# Mutational analysis of a minibinder against an ArnR1-like winged helix protein

## The starting design and its site

The starting design was a helical minibinder of 68 residues, modelled with its first two helices lying against an ArnR1-like winged helix-turn-helix domain-containing protein from Nitrososphaerota. All structures and binding outcomes described here came from computation, and none was measured.

Target sequence: MKTLTDNNKQKSKPYLGIVEYLDFLLEATKKVNPTLRNVATVAKTISKYKYFETKSQLNKKLPKTMQYPTFNFILDYLQKTNMIQLNPDGSIVWIYPTNQKLKKRISQAKSL

Starting binder sequence: DEAEEILFATTIFINLAIDLGDLNDAKFIGEVGYEKLEENVEDEEDRKEALYRLSRILEKVKELIKQQ

In silico complex, binder last:
Amino acid sequence: MKTLTDNNKQKSKPYLGIVEYLDFLLEATKKVNPTLRNVATVAKTISKYKYFETKSQLNKKLPKTMQYPTFNFILDYLQKTNMIQLNPDGSIVWIYPTNQKLKKRISQAKSL
Amino acid sequence: DEAEEILFATTIFINLAIDLGDLNDAKFIGEVGYEKLEENVEDEEDRKEALYRLSRILEKVKELIKQQ
Repeated sequence: MKTLTDNNKQKSKPYLGIVEYLDFLLEATKKVNPTLRNVATVAKTISKYKYFETKSQLNKKLPKTMQYPTFNFILDYLQKTNMIQLNPDGSIVWIYPTNQKLKKRISQAKSL
Repeated sequence: DEAEEILFATTIFINLAIDLGDLNDAKFIGEVGYEKLEENVEDEEDRKEALYRLSRILEKVKELIKQQ
């Protein structure tokens, strides 16, 4: 079908937020080091749902089962880069902000 | 802001690839991010700033590759 839409809809692209970019990056990096793809997969999953009560609940949402040593390494990495917070009660929170004010507030909310 | 989100994720993954010793993967990821900034950031000033910052990172990755 020829596009007859040269209106604002055709020129107005959807916002490419972190979730959508991680999804694209995951697809684009299919042939790279598996650890890179695994980090992107976990980051995308957490960024989509924002909160998991347990690591097990998060692991079940991954597209394929991930061995816990790899999974824990990735969670540690995501916390070190300030994308997530691992709480002492075992819960996981997406903390990456979309602006500078939110970033400041998140970094002050805990001893990250 | 789309530019900040793309640049942030791209930089994190470039650094991870470098830490893993996979410099060609770091370069590839940077090139993916560069393309997505060009394609998806509508604000010209934000786009140009993000592309400039990423190009500097890519130059450093390319330099590391040459030193192997």

Helix 1 of the binder ran across the site. Near its beginning, E2 and E5 met the target loop around Y15 and L16, while I6, A9 and T10 gathered around target Y21. Binder F8 and I12 faced a patch formed by target T81, M83 and Y96. Further along, binder F13, L16, A17 and L20 covered a largely nonpolar surface centred on target L36 and V39.

The binder then turned beside target N33, and helix 2 ran back past target V32, A28 and F24. Each mutant was built on, and compared with, the best design available at that point, termed the template. Initially this was the starting design.

## The target's Y15 loop and the adjoining helical surface

The first mutant, D1A with K36T, was predicted to be strongly deleterious. Binder D1 had only grazed target Y15, whereas K36 had rested against target L16, Y21 and F24. Lysine can lay its long run of methylene groups over aromatic rings, a reach that the short, branched threonine lacks. Lost packing at position 36 was therefore a plausible cause, although the mutant could not be placed reliably on the target and the two mutations were not separated.

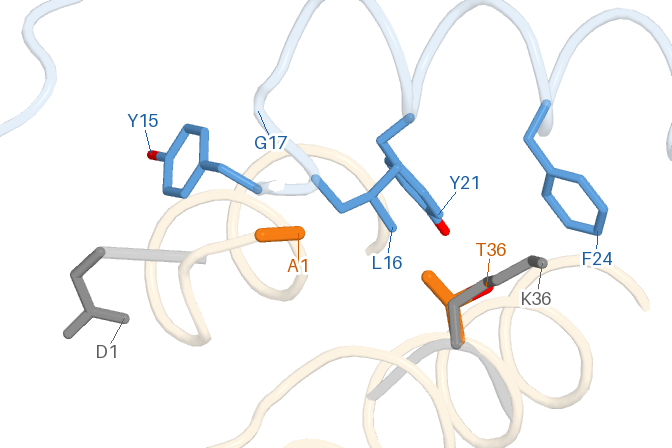
K36T and D1A overlaid on the template's pose, with old side chains in gray, new ones in orange, and target Y15, L16, Y21 and F24 in blue. These views use one predicted model apiece and draw its polar contacts as dashes; the description keeps to bonds found in a majority of the models.

Pairing E2M with T10I gave a deleterious prediction. In the template, E2 lay against target Y15 and L16 and hydrogen-bonded to the backbone of the latter, while T10 hydrogen-bonded to target Y21. Methionine is a poor substitute for a carboxylate in such a bond, and isoleucine keeps the branching of threonine without its hydroxyl. Either loss may have mattered, but the mutant's own contacts remained uncertain.

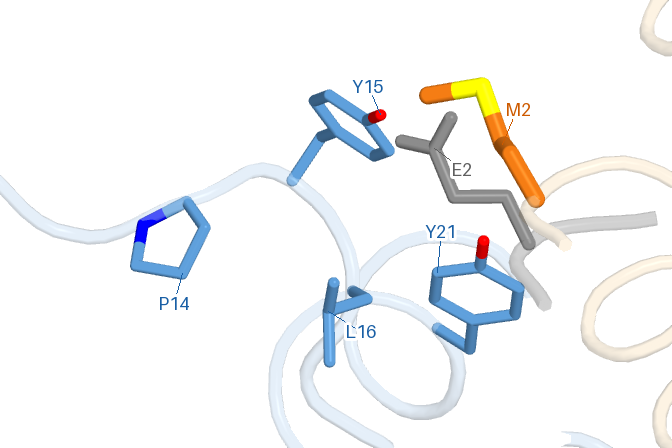
E2M beside target P14, Y15, L16 and Y21.

A17G and K36R together were predicted to be highly deleterious. Glycine removed the methyl group with which binder A17 had touched target L36, and it also tends to destabilize helices. Arginine preserved the charge of K36 but brought a broader end group to a position bordered by target L16, Y21 and F24. No dependable arrangement of the complex emerged, so a weakened helix could not be distinguished from a poor fit of the arginine.

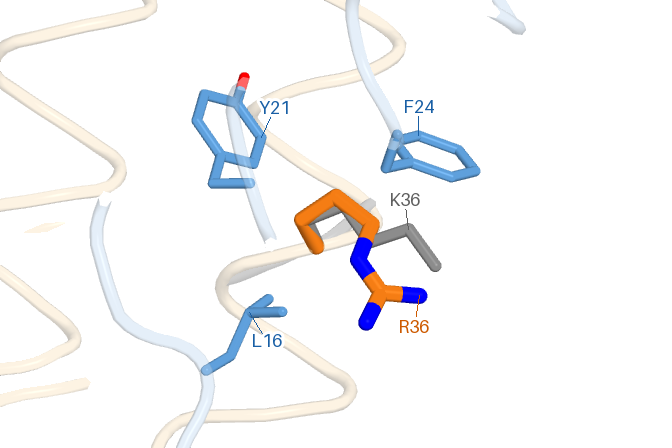
K36R superimposed on the template's pose, with target L16, Y21 and F24.

The prediction for E2L with L16K was also strongly deleterious. Binder L16 had been nestled among target L36, V39 and Y77, where a lysine would probably have to shed water from its charged amine without finding a counter-charge. Leucine at position 2, meanwhile, had no side-chain group to bond to the backbone of target L16. Burial of a charge seemed the likelier source of so large a penalty, though there was no trustworthy model of the complex to support this.

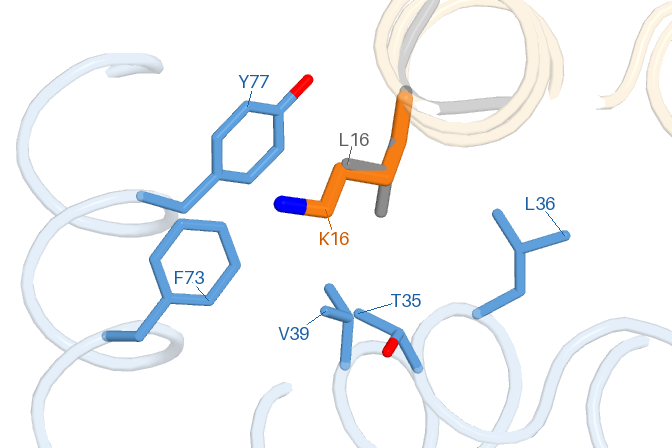
Binder L16K placed in the template's pose among target T35, L36, V39, F73 and Y77.

A mutant carrying E5N and I29M was computed to be severely deleterious, and its position on the target was unresolved. Binder E5 had fitted against target Y15, G17, I18 and Y96, with hydrogen bonds to Y15 and the backbone of I18. Backbone NH groups at the start of a helix, where target I18 lay, are good partners for a carboxylate, and the shorter, neutral asparagine may have served less well there. I29M also replaced a compact contact on target L36 with a more flexible side chain.

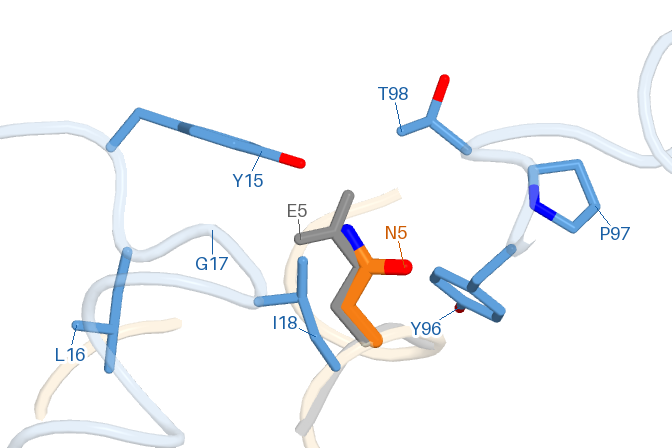
E5N shown in the template's pose near target Y15, G17, I18 and Y96.

Two mutations in helix 2, D25Y and V32M, were jointly predicted to be strongly deleterious. Binder D25 had sat against target V32 and L36 while hydrogen-bonding to the backbone of target N33. Binder V32 had made only glancing contact with target Y21, L25 and A28. Both replacements were larger, so crowding may have compounded the loss of the aspartate's bond, although the mutant's modelled placement was too doubtful to show this.

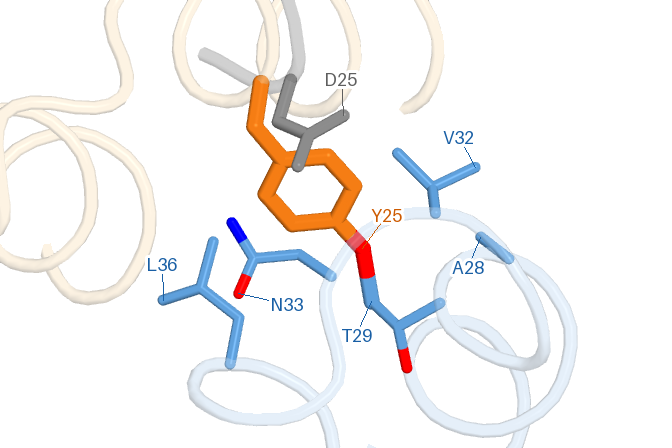
D25Y next to target A28, T29, V32, N33 and L36.

Introducing E2Y and I6F was predicted to be deleterious. Binder I6 had lain between target L16 and Y21, close to where E2 bonded to the target loop. Aromatic rings offered more nonpolar surface, but they need room and a suitable orientation to use it. The mutant had no well-defined binding mode, and one possible reading was that this corner could not accommodate both rings.

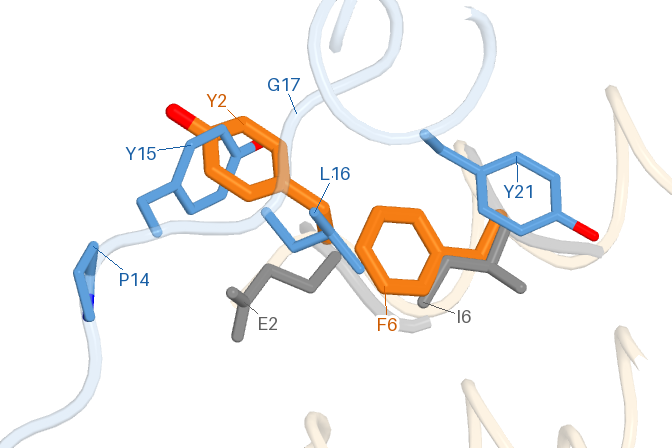
E2Y and I6F overlaid on the template's pose, with target P14, Y15, L16 and Y21.

For the triple mutant E5Y, L20E and K36V, the predicted effect was very deleterious. Tyrosine replaced the carboxylate that had bonded to target Y15 and I18. Glutamate put a charge where L20 had covered target T35 and L36, and valine shortened the side chain that had reached target Y21 and F24. With several parts of the interface disturbed and no credible bound structure, the loss could not be assigned to any one of them.

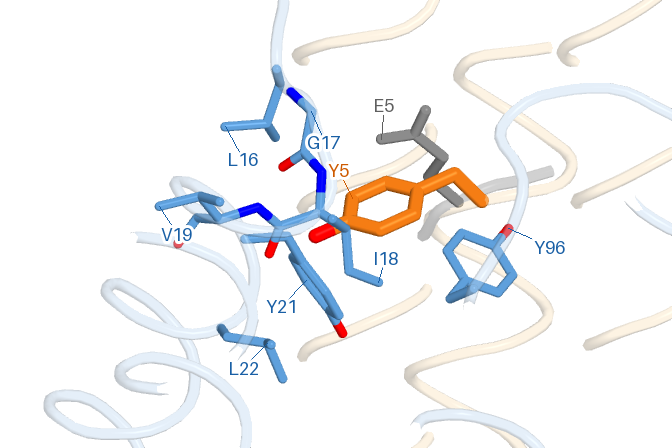
E5Y set into the template's pose beside target G17, I18, Y21 and Y96.

E5F combined with N15L was deleterious in the prediction. Phenylalanine could not reproduce the side-chain hydrogen bonds of E5, while binder N15 had been only at the fringe of target Y77. The penalty was smaller than for the earlier mutants that replaced E5. Because the accompanying mutations differed, and the new contacts were again uncertain, this did not establish phenylalanine as a better substitute than asparagine or tyrosine.

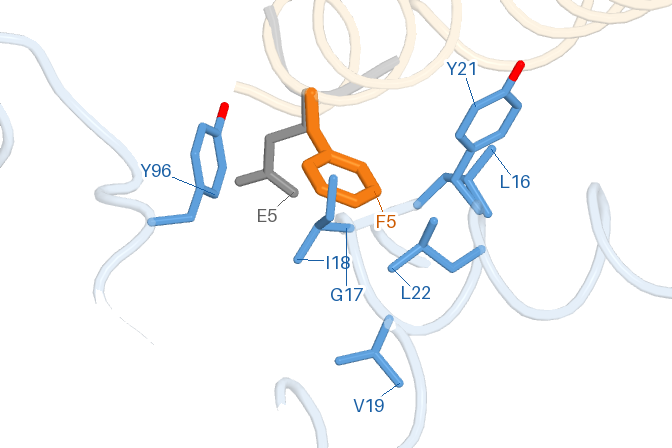
E5F superimposed on the template's pose near target G17, I18, Y21 and Y96.

## The surfaces around target A28, F24 and T81

The mutant with E2Q and F28Y was predicted to be beneficial. Binder Q2 stayed against target Y15 and L16 but lacked the glutamate's hydrogen bond to the target backbone. Binder Y28 remained on target A28 without the contact that F28 had made with target V32. These contacts did not explain the gain, although they suggested that the hydrogen bond at position 2 was dispensable. Both mutations were carried into the new template.

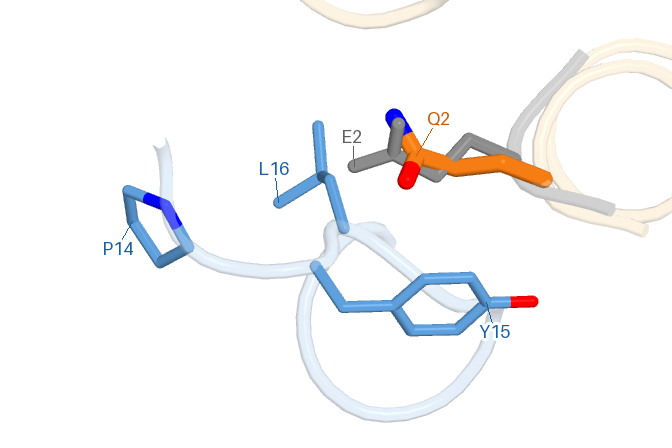
E2Q alongside target P14, Y15 and L16.

On this background, I12K, F13L and K36F were together predicted to be strongly beneficial. Binder F36 retained the lysine's contacts with target Y21 and F24 and exchanged target L16 for E20, placing a ring beside two aromatic neighbours. L13 touched only target V39, whereas F13 had also reached target L22, L25 and A40. K12, like the isoleucine before it, lay against target T81 and M83 and hydrogen-bonded through its own backbone to target Y77, though it no longer packed against that tyrosine.

Contacts also changed elsewhere. Binder Y28 gained a hydrogen bond to the backbone of target A28 and a contact with target T29, and binder V32 settled against target F24. Binder E5 lost its contact with target G17 and its hydrogen bonds to target Y15 and I18. A smaller residue at 13 and a ring at 36 may have allowed helix 2 to seat better, but their individual contributions were not isolated. The triple mutant became the template.

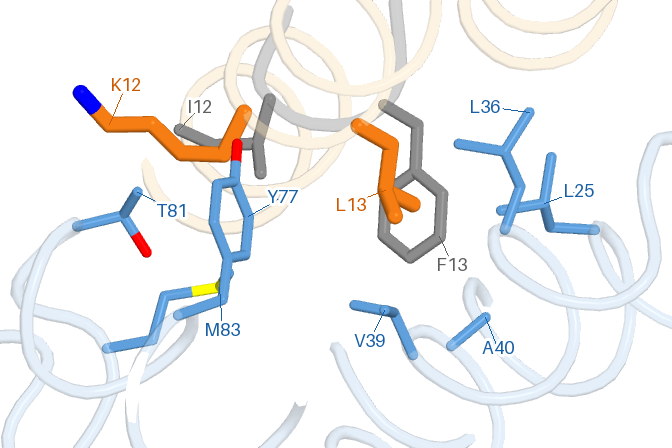
F13L and I12K with target L25, V39, A40, Y77, T81 and M83.

A beneficial effect was predicted for F8Y with E35Q. Binder Y8 kept the ring's contacts with target M83 and Y96, traded target N82 for T81, and formed a hydrogen bond to the T81 backbone. Tyrosine suits a site where a nonpolar patch borders an available backbone group. Binder Q35 rested on target F24 as the glutamate had, while Q2 lost touch with target L16. The new bond offered a reasonable explanation, although removal of the charge at 35 may also have helped. Both mutations were retained in the template.

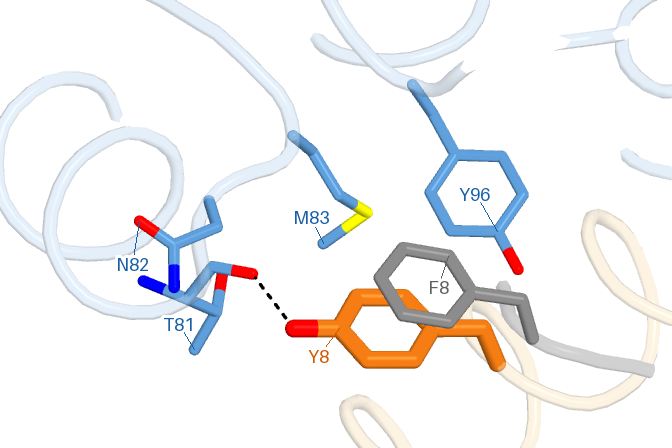
F8Y beside target T81, N82, M83 and Y96.

## The Y21 and F24 patch and the periphery

F36R with D46A was predicted to be highly deleterious. Binder D46, in helix 3, had no persistent contact with the target, which made the loss of the F36 ring from target E20, Y21 and F24 the more obvious explanation. Arginine might in principle have paired with target E20, but no reliable complex was obtained. An effect of D46A on the binder's own fold could not be excluded.

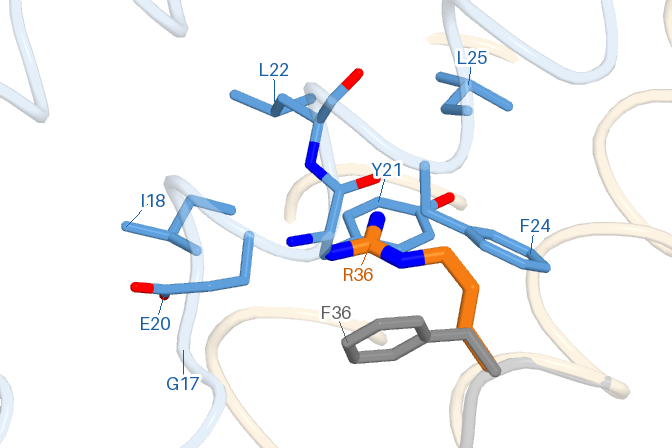
F36R in the template's pose, surrounded by target E20, Y21, F24 and L25.

When F36R was instead accompanied by L13F, the prediction was again strongly deleterious. This mutant restored the bulkier residue where L13 had met target V39 and removed the ring beside target Y21 and F24, leaving the binding mode undefined. Arginine at 36 had now appeared in unfavourable mutants with three different partners. Since lysine had been accommodated in earlier templates, the difficulty may have involved the shape of arginine and not simply its charge.

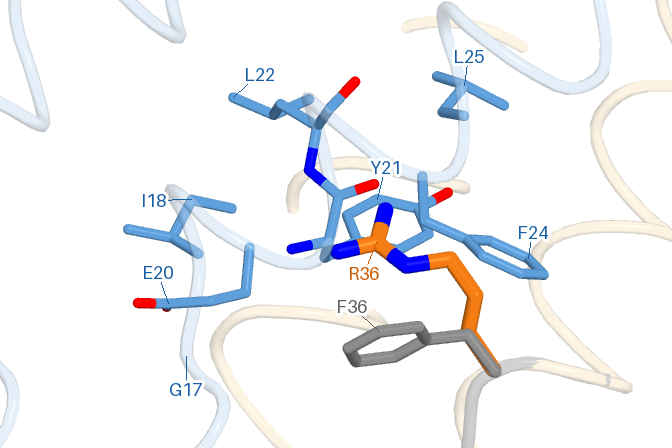
F36R overlaid on the template's pose, with target I18, E20, Y21 and F24.

The combination of Q2A, V32T and F36L was computed to be severely deleterious. By this stage, binder V32 sat against target F24, L25 and A28, and the similarly shaped threonine would have brought a hydroxyl into that nonpolar setting. Leucine kept position 36 hydrophobic but lacked a flat face for target Y21 and F24, and alanine trimmed the side chain that had touched target Y15. Weaker packing along helix 2 was a reasonable inference, though the mutant could not be positioned with any certainty.

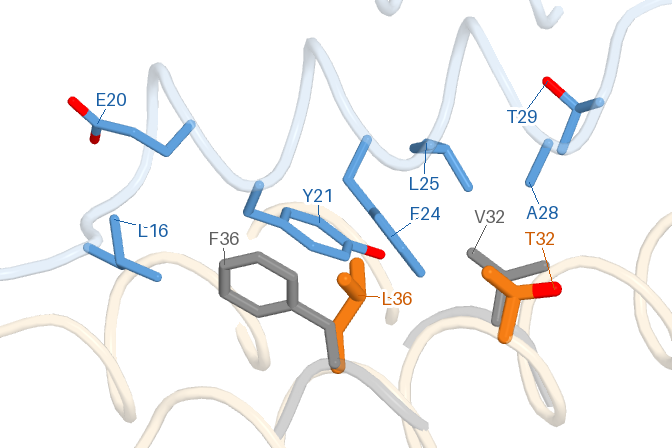
F36L and V32T placed in the template's pose against target Y21, F24, L25 and A28.

D1N and D46N were predicted to be neutral as a pair. Neither aspartate had a stable contact in the template. In the mutant, N1 merely brushed target K101 and N46 remained unengaged. Both positions appeared peripheral enough to tolerate a conservative change from acid to amide, and the template was kept without these mutations.

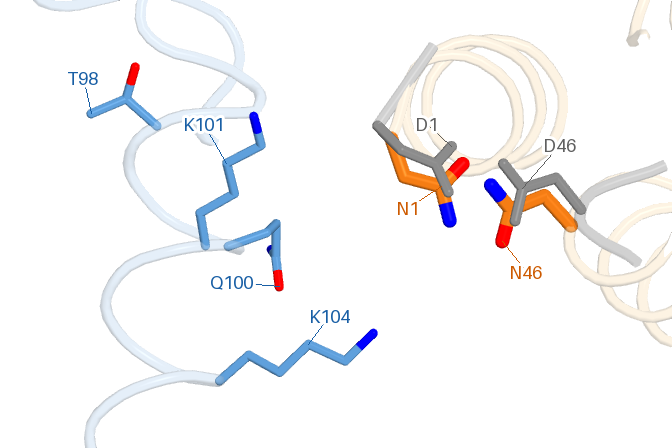
D1N and D46N, with target T98, Q100, K101 and K104.

## The inner faces of the binder helices and their flanks

A strongly deleterious effect was predicted for Q2M, I6T and G33W in combination. Binder I6 had leaned on target Y21, which G33 only just approached. Threonine offered that ring less nonpolar surface, while tryptophan added the largest side chain at a position that had carried none. Methionine also altered the residue next to target Y15. Crowding near target Y21 seemed plausible, but there was no convincing model of the mutant complex in which to check it.

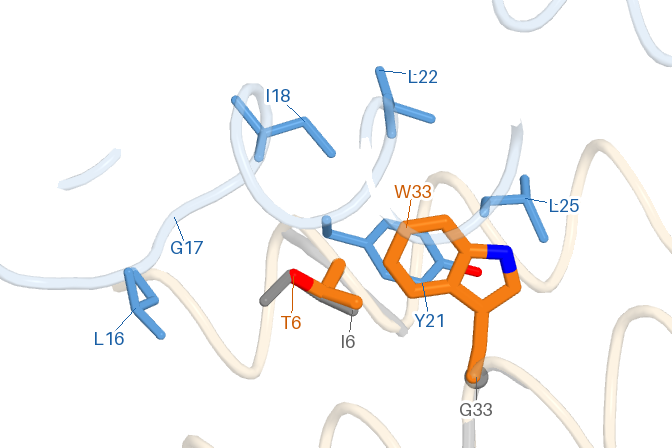
I6T and G33W superimposed on the template's pose near target L16, I18, Y21 and L25.

The A9E and V32S mutant was likewise predicted to be very deleterious, with no settled placement on the target. Binder A9 had made only light contact with target I18 and M83, but light contact need not mean that there is room for a long, charged side chain. Serine removed the branched hydrocarbon with which binder V32 had met target F24, L25 and A28. The result agreed with a preference for valine over methionine, threonine or serine at 32, although none of these was examined alone.

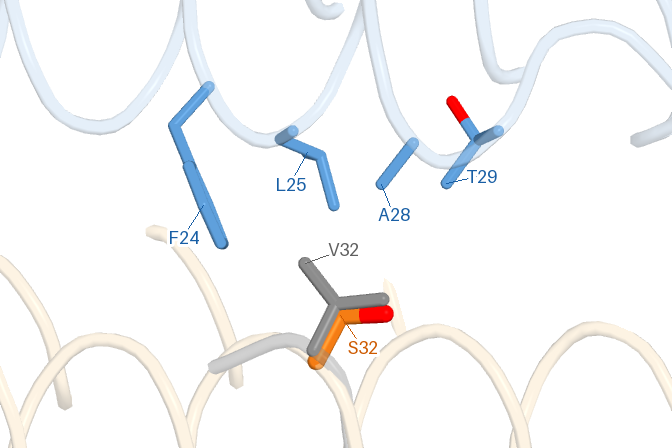
V32S shown in the template's pose, facing target F24, L25, A28 and T29.

For K12F with D25E, the prediction was strongly deleterious. Binder K12 had lain along target T81 and M83, where isoleucine had also fitted, and a rigid ring may have been too broad for the space. Glutamate kept the charge of D25, but its extra methylene could have misaligned the bond to the backbone of target N33. The mutant's geometry was too uncertain to decide between these explanations, and the template was unchanged.

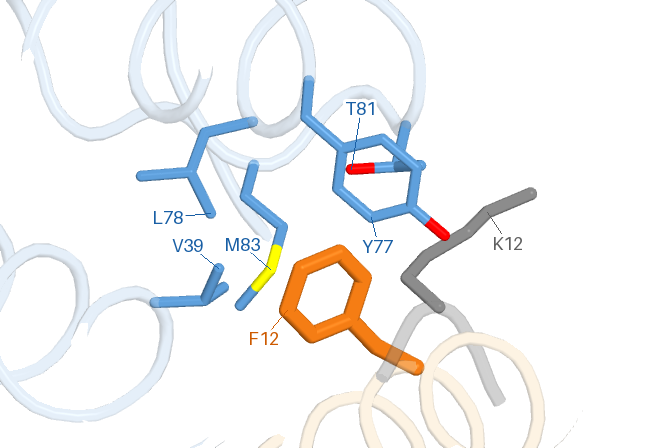
K12F among target V39, Y77, L78, T81 and M83.

## The interface as a whole

The best design overall was the template reached with F8Y and E35Q. It carried E2Q, F8Y, I12K, F13L, F28Y, E35Q and K36F, a set predicted to be strongly beneficial relative to the start, and its interface was modelled with confidence.

Final binder sequence: DQAEEILYATTKLINLAIDLGDLNDAKYIGEVGYQFLEENVEDEEDRKEALYRLSRILEKVKELIKQQ

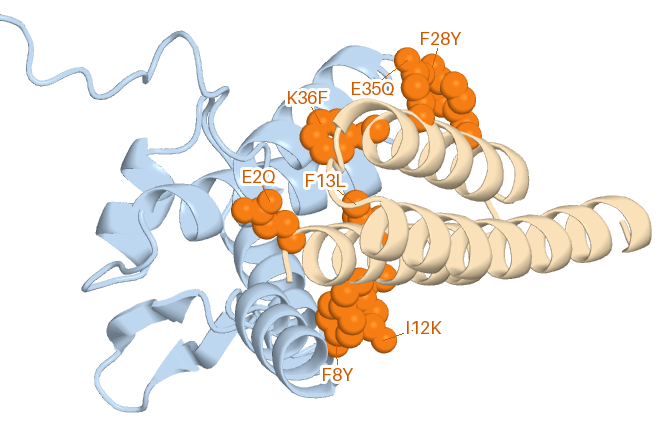
The whole final complex, with the target in pale blue, the binder in pale orange, and side chains that differ from the start as orange spheres.

The predictions favoured a binder with a mainly aliphatic centre. Binder L13, L16, A17, L20 and I29 covered the surface around target L36 and V39, while binder V32 fitted against target F24, L25 and A28, and I6 against target Y21. Aromatic residues were favoured at particular points around this centre: phenylalanine at 36 beside target Y21 and F24, and tyrosines at 8 and 28, which combined packing with hydrogen bonds to the target backbone at T81 and A28. Because mutations always came in groups, these preferences were better supported as combinations than as single effects.

Polar groups completed the favoured interface. Binder T10 hydrogen-bonded to target Y21, and D22 and D25 to target N33. Binder E5 lay against target I18 and Y96 and, in the final model, bonded to target W94. Glutamine at 2 and 35 and lysine at 12 supplied flexible side chains able to rest against the edges of the site.

The predictions disfavoured combinations that put charge at binder positions 9, 16 or 20, added bulky side chains at 6, 12, 32 or 33, made position 32 polar, or replaced E5 or D25. They also disfavoured those with arginine, threonine, valine or leucine at 36. Added hydrophobic bulk was not in itself enough: the models preferred modest nonpolar side chains at the centre, a ring at the target's aromatic patch, and hydrogen-bonding groups of suitable reach around the rim.